Student: The target is the sigma 54 modulation protein/ribosomal protein S30EA from Alteromonadales.

Target sequence: MKINISGHHVEITDAIIDVINSKYVKVAKHFPSLMSLEAILTVDKNAHKIEVVTNYENQKVAVSASDDDMYVAIGNSVKKMESALQHRKGVLKANKHNKYQVSQSELVADAHP

Starting binder: DEDTEEEILEWIRDVMAVYLKAARAVAAAQALGLTGEGIARYSRYSLQDLRNMRRFFRKMRRKLDARRRRQ

Tutor: Every structure and outcome here is a computed prediction, not an experimental measurement.

Student: Round one makes E7D, V15R and R44Y in the binder. Glu7 and Arg44 form salt bridges with target Lys79 and Asp18, respectively, and Val15 rests against target Val19. What happens?

Tutor: Predicted binding is greatly reduced, and no reliable complex emerges. Arginine may suit the nonpolar Val19 contact poorly, but no mutation is isolated.

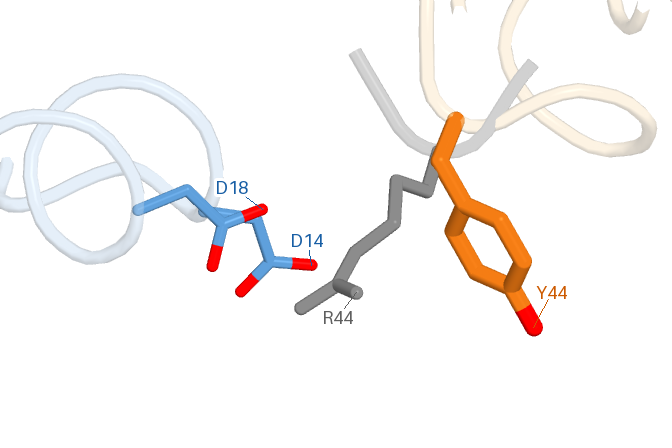
R44Y overlaid on the parent's pose near target Asp14 and Asp18, with the old side chain gray, the new orange and target residues blue. Throughout, dashed lines are the polar contacts of just the one model drawn; the discussion ignores those that don't recur across predictions.

Student: What about V15E and R44L, at those same Val19 and Asp18 contacts?

Tutor: The predicted effect is strongly negative, again without a dependable pose. Both rounds put charge at binder position 15 and remove Arg44, so either change could be responsible. The starting design remains the parent.

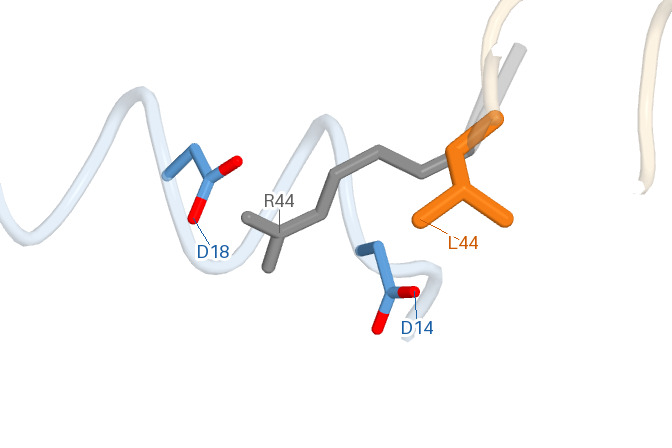
R44L overlaid on the parent's pose near target Asp14 and Asp18.

Student: I12M changes a residue in the binder's first helix with no steady target contact.

Tutor: It is predicted to improve binding and is carried forward. Met12 makes no steady contact either. Binder Arg44 gains a salt bridge to target Asp14, while binder Trp11 and Tyr45 lose some packing, so the benefit may be indirect.

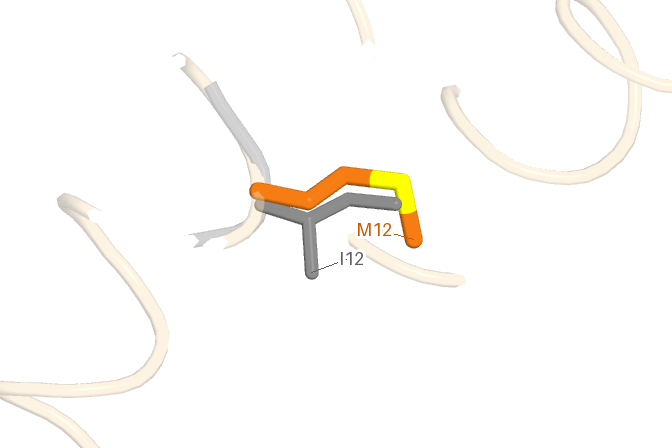
I12M, with no target residue close enough to draw.

Student: Next come R44I and D49Q. Arg44 pairs with target Asp14; Asp49, in helix three, hydrogen-bonds to target Thr13 and touches Ala15.

Tutor: Predicted binding is essentially unchanged, so the parent stays. Ile44 still touches target Asp14, and Gln49 hydrogen-bonds to the backbone of target Ala15. Arg44's charge seems dispensable, at least alongside Gln49.

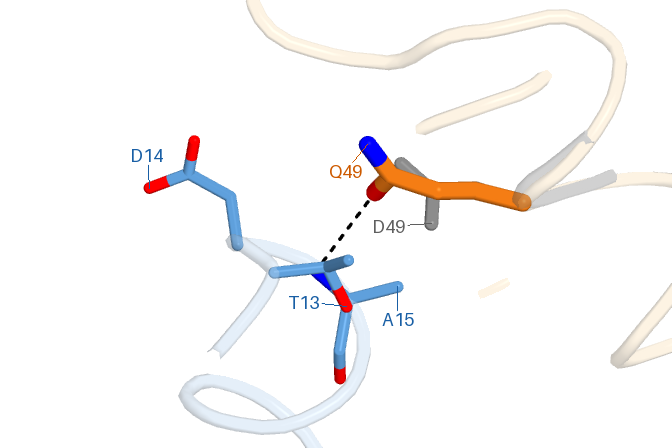
D49Q beside target Thr13, Asp14 and Ala15.

Student: And M53V, where helix three's methionine lies against target Tyr71?

Tutor: That is expected to hurt badly. Val53 still touches Tyr71, so the contacts alone don't explain it. A short, branched side chain may fill the space less well or destabilize the helix.

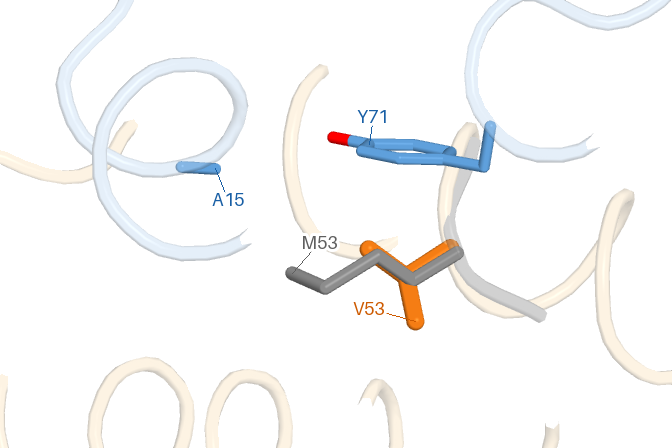
M53V near target Ala15 and Tyr71.

Student: How do D14P and Y45R fare? Binder Asp14 pairs with target Lys23, while the loop residue Tyr45 touches target Asp14 and Ala15 and hydrogen-bonds to Asp18.

Tutor: They are predicted to impair binding severely. Arg45 turns to target Glu11 and Thr13, and helix one loses its salt bridges to target Lys79 and Lys26. Proline may distort that helix, though losing the tyrosine could also matter.

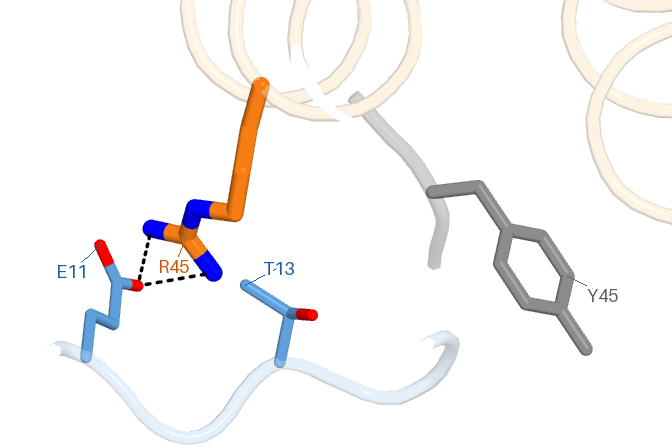
Y45R near target Glu11 and Thr13, with the old binder overlaid on the new pose.

Student: Consider E7V, D49L and N52D. On the target, Glu7 meets Lys79, Asp49 meets Thr13 and Ala15, and Asn52 only grazes Asp69 and Tyr71.

Tutor: Expected affinity drops sharply, and the binder has no trustworthy placement. Lost polar contacts or repulsion between Asp52 and target Asp69 could contribute.

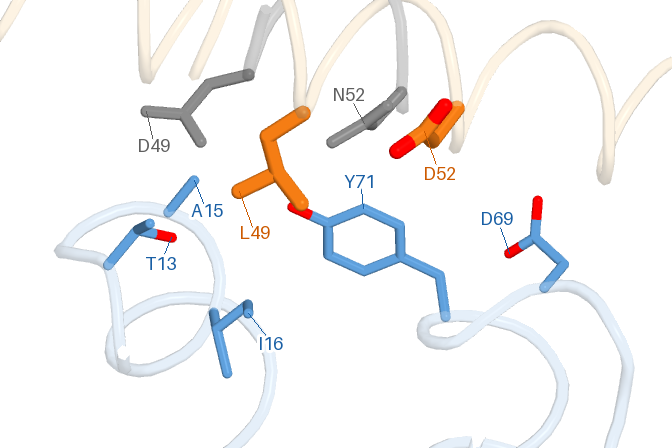
D49L and N52D overlaid on the parent's pose near target Thr13, Ala15, Ile16, Asp69 and Tyr71.

Student: E7K, E10F and K21E change helix one's salt-bridge partners for target Lys79, Lys26 and Asp18, respectively.

Tutor: The predicted effect is very negative, with no convincing arrangement of the complex. Reversing the charges at binder positions 7 and 21 probably turns attraction into repulsion, although their separate costs are unknown.

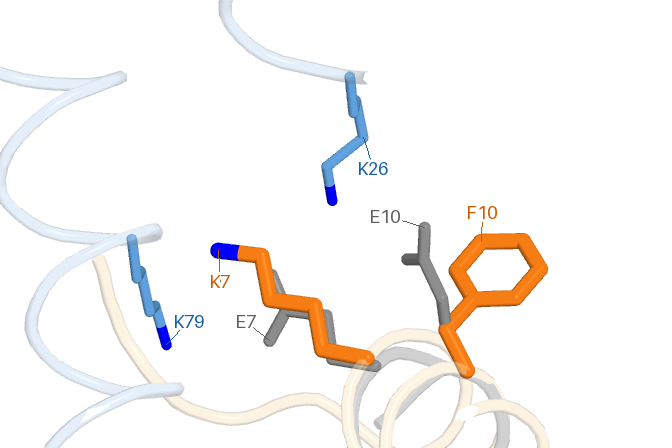
E10F and E7K overlaid on the parent's pose near target Lys26 and Lys79.

Student: What does A40K do? Ala40, in helix two, has no steady target contact.

Tutor: Predicted binding stays about level, and the parent is retained. Lys40 forms a salt bridge with target Glu11, but pairing charges may barely repay the cost of displacing their water.

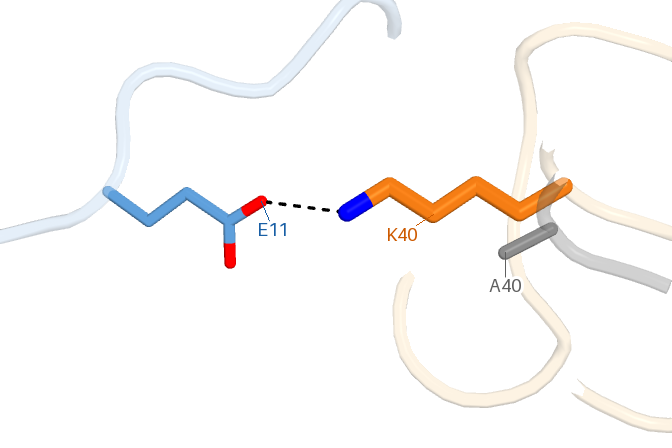
A40K beside target Glu11.

Student: Now W11Q and I39L. Trp11 lies against target Gly75 and Asn76, while Ile39, in helix two, has no lasting target contact.

Tutor: Together they are expected to enhance affinity, giving a new parent. Gln11 touches only Gly75, and Leu39 gains no steady partner, so the contacts offer no clear explanation.

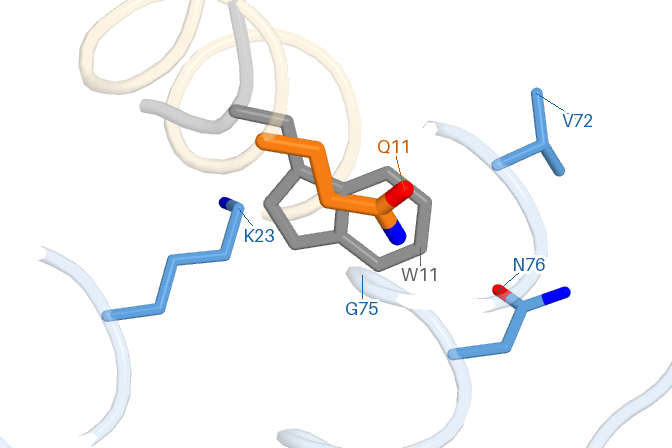
W11Q near target Lys23, Val72, Gly75 and Asn76.

Student: What if Q11W alone reverts that glutamine on target Gly75?

Tutor: Predicted binding is reduced, so Gln11 stays. Trp11 reaches target Gly75, Asn76 and Lys79, but binder Val15 loses target Val19, and binder Asp14 loses a salt bridge to target Lys26. In this background, the bulky ring may displace helix one.

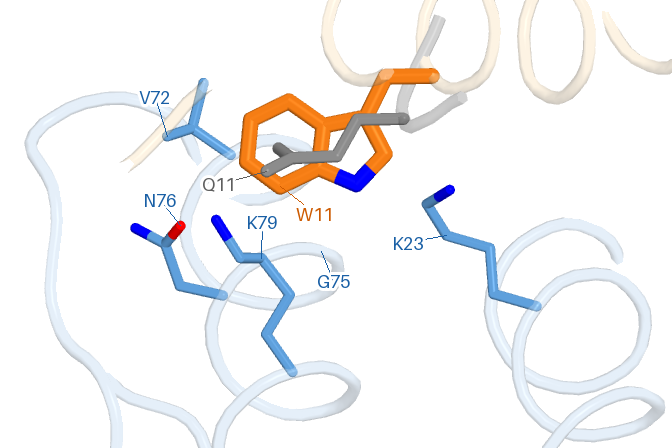
Q11W near target Lys23, Val72, Gly75, Asn76 and Lys79.

Student: The next round combines Q11W with D3L and A40K. Gln11 touches target Gly75, the loop residue Asp3 pairs with target Lys79, and Ala40 has no steady partner.

Tutor: This combination is predicted to improve binding and becomes the parent. On the target, Leu3 leans against Lys79, Trp11 covers Val72, Gly75 and Asn76, and Lys40 pairs with Glu11. Binder Asp49 also regains target Thr13. Neither Q11W nor A40K helps alone in earlier rounds, suggesting a role for Leu3 or for the mutations acting together.

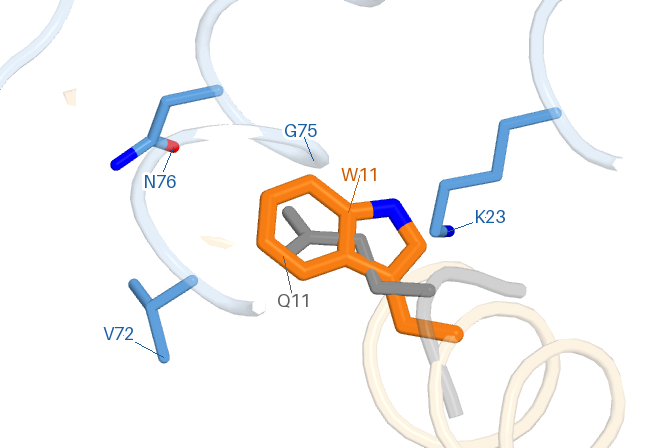
Q11W near target Lys23, Val72, Gly75 and Asn76.

Student: And V18Y with K40R? Val18 sits against target Asp18 and Val19, and Lys40 pairs with target Glu11.

Tutor: These are expected to hurt and are dropped. Tyr18 trades target Val19 for Ser22, Arg40 only brushes Glu11, and binder Asp14 loses its packing against target Lys23. The ring may be too large here, though the lost salt bridge could contribute.

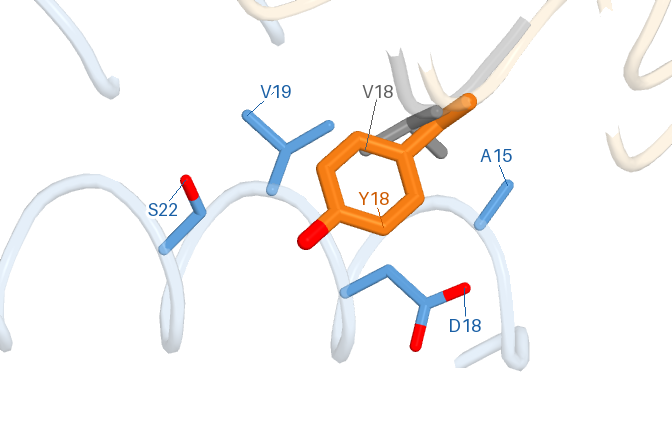
V18Y near target Ala15, Asp18, Val19 and Ser22.

Student: How about K21N and F56W? Lys21 pairs with target Asp18, and helix three's Phe56 nestles against target Asp69, Tyr71 and Val72.

Tutor: Predicted binding falls steeply. Asn21 has no steady contact; Trp56 keeps the same neighbors, but binder Trp11 loses target Val72. The missing charge or crowding by the larger ring may outweigh new salt bridges elsewhere.

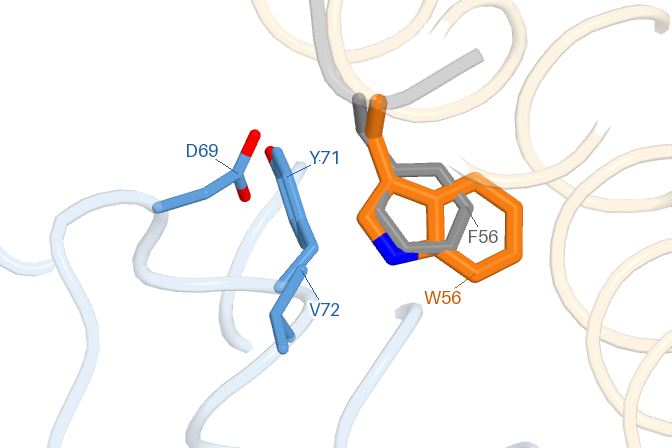
F56W against target Asp69, Tyr71 and Val72.

Student: E2D and E7D shorten Glu2, which skims target Lys79, and Glu7, which lies along that lysine and pairs with it.

Tutor: The predicted effect is about neutral, leaving the parent in place. Asp2 has no steady contact, while Asp7 keeps the salt bridge, suggesting that charge matters more there than length.

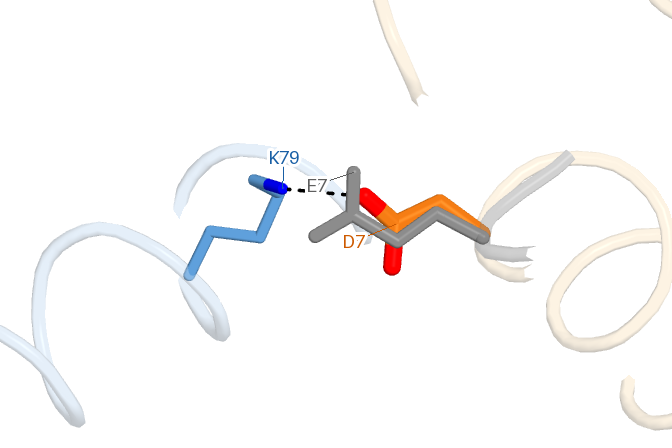
E7D beside target Lys79.

Student: Next are W11R, G38A and R67V. Trp11 covers target Val72, Gly75 and Asn76; binder Gly38 and Arg67 lack steady target contacts.

Tutor: Expected affinity is little changed, and the parent stays. Arg11 hydrogen-bonds to target Asn76 and the backbone of Gly75, perhaps compensating for the ring. Ala38 and Val67 gain no steady contacts.

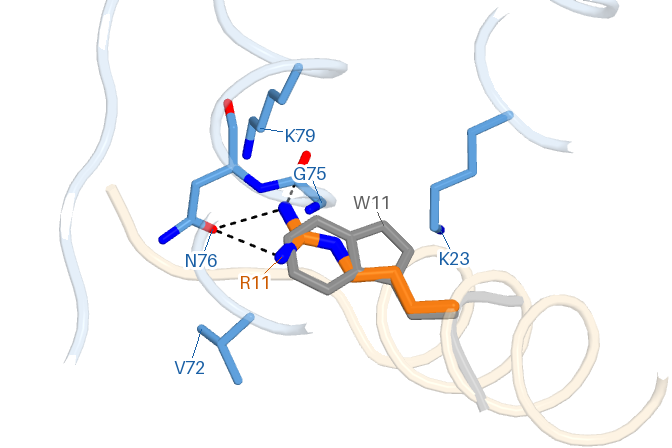
W11R near target Lys23, Val72, Gly75, Asn76 and Lys79.

Student: What about K40N and F56I? Lys40 pairs with target Glu11, and Phe56 touches target Asp69, Tyr71 and Val72.

Tutor: They are expected to reduce affinity greatly, and no reliable pose emerges. Since earlier designs manage with alanine at position 40, losing the aromatic ring is the likelier cause, though it isn't isolated.

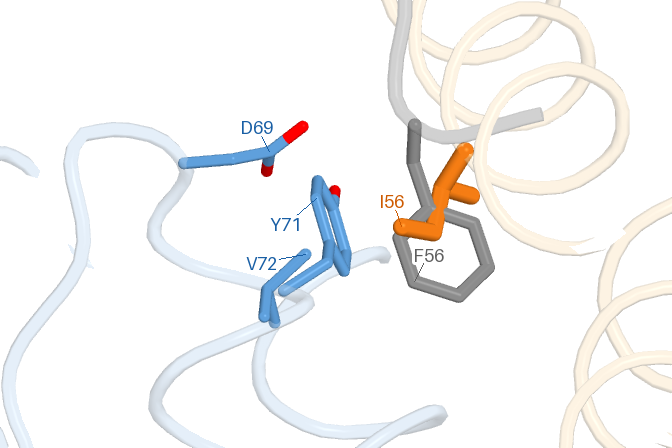
F56I near target Asp69, Tyr71 and Val72.

Student: Which design is best overall?

Tutor: The one from round twelve, with predicted binding far better than the start. It carries D3L, I12M, I39L and A40K: DELTEEEILEWMRDVMAVYLKAARAVAAAQALGLTGEGLKRYSRYSLQDLRNMRRFFRKMRRKLDARRRRQ

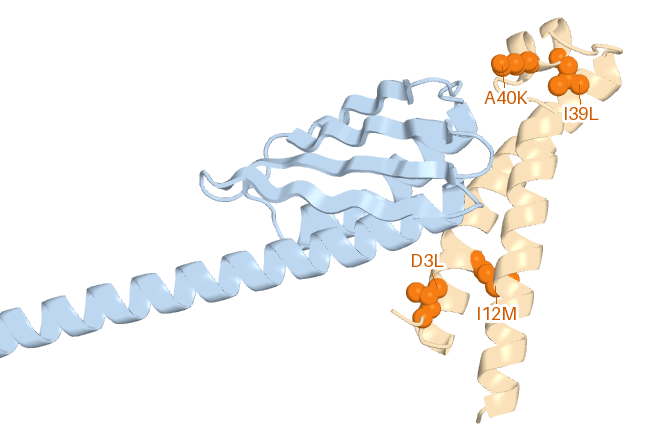
The final complex, with the target pale blue, the binder pale orange and side chains that differ from the start as orange spheres.

Student: What does this target want from a binder?

Tutor: The predictions favor nonpolar packing bordered by complementary charges. Binder Met53 and Phe56 cover the target's Tyr71 region, small hydrophobic Val15 and Val18 meet target Val19, and Tyr45 hydrogen-bonds to target Asp18. Acidic binder positions 7, 10 and 14 face target Lys79, Lys26 and Lys23. Binder Lys21 meets target Asp18, and Lys59 meets target Asp67 and Asp68. Methionine is favored at binder position 12, while position 11 accepts tryptophan, glutamine or arginine depending on context.

The clearest thing to avoid is valine at binder position 53. Combined mutations also argue, less directly, against charge at 15, proline at 14, bulk at 18, reversed charges along helix one, and replacing Phe56.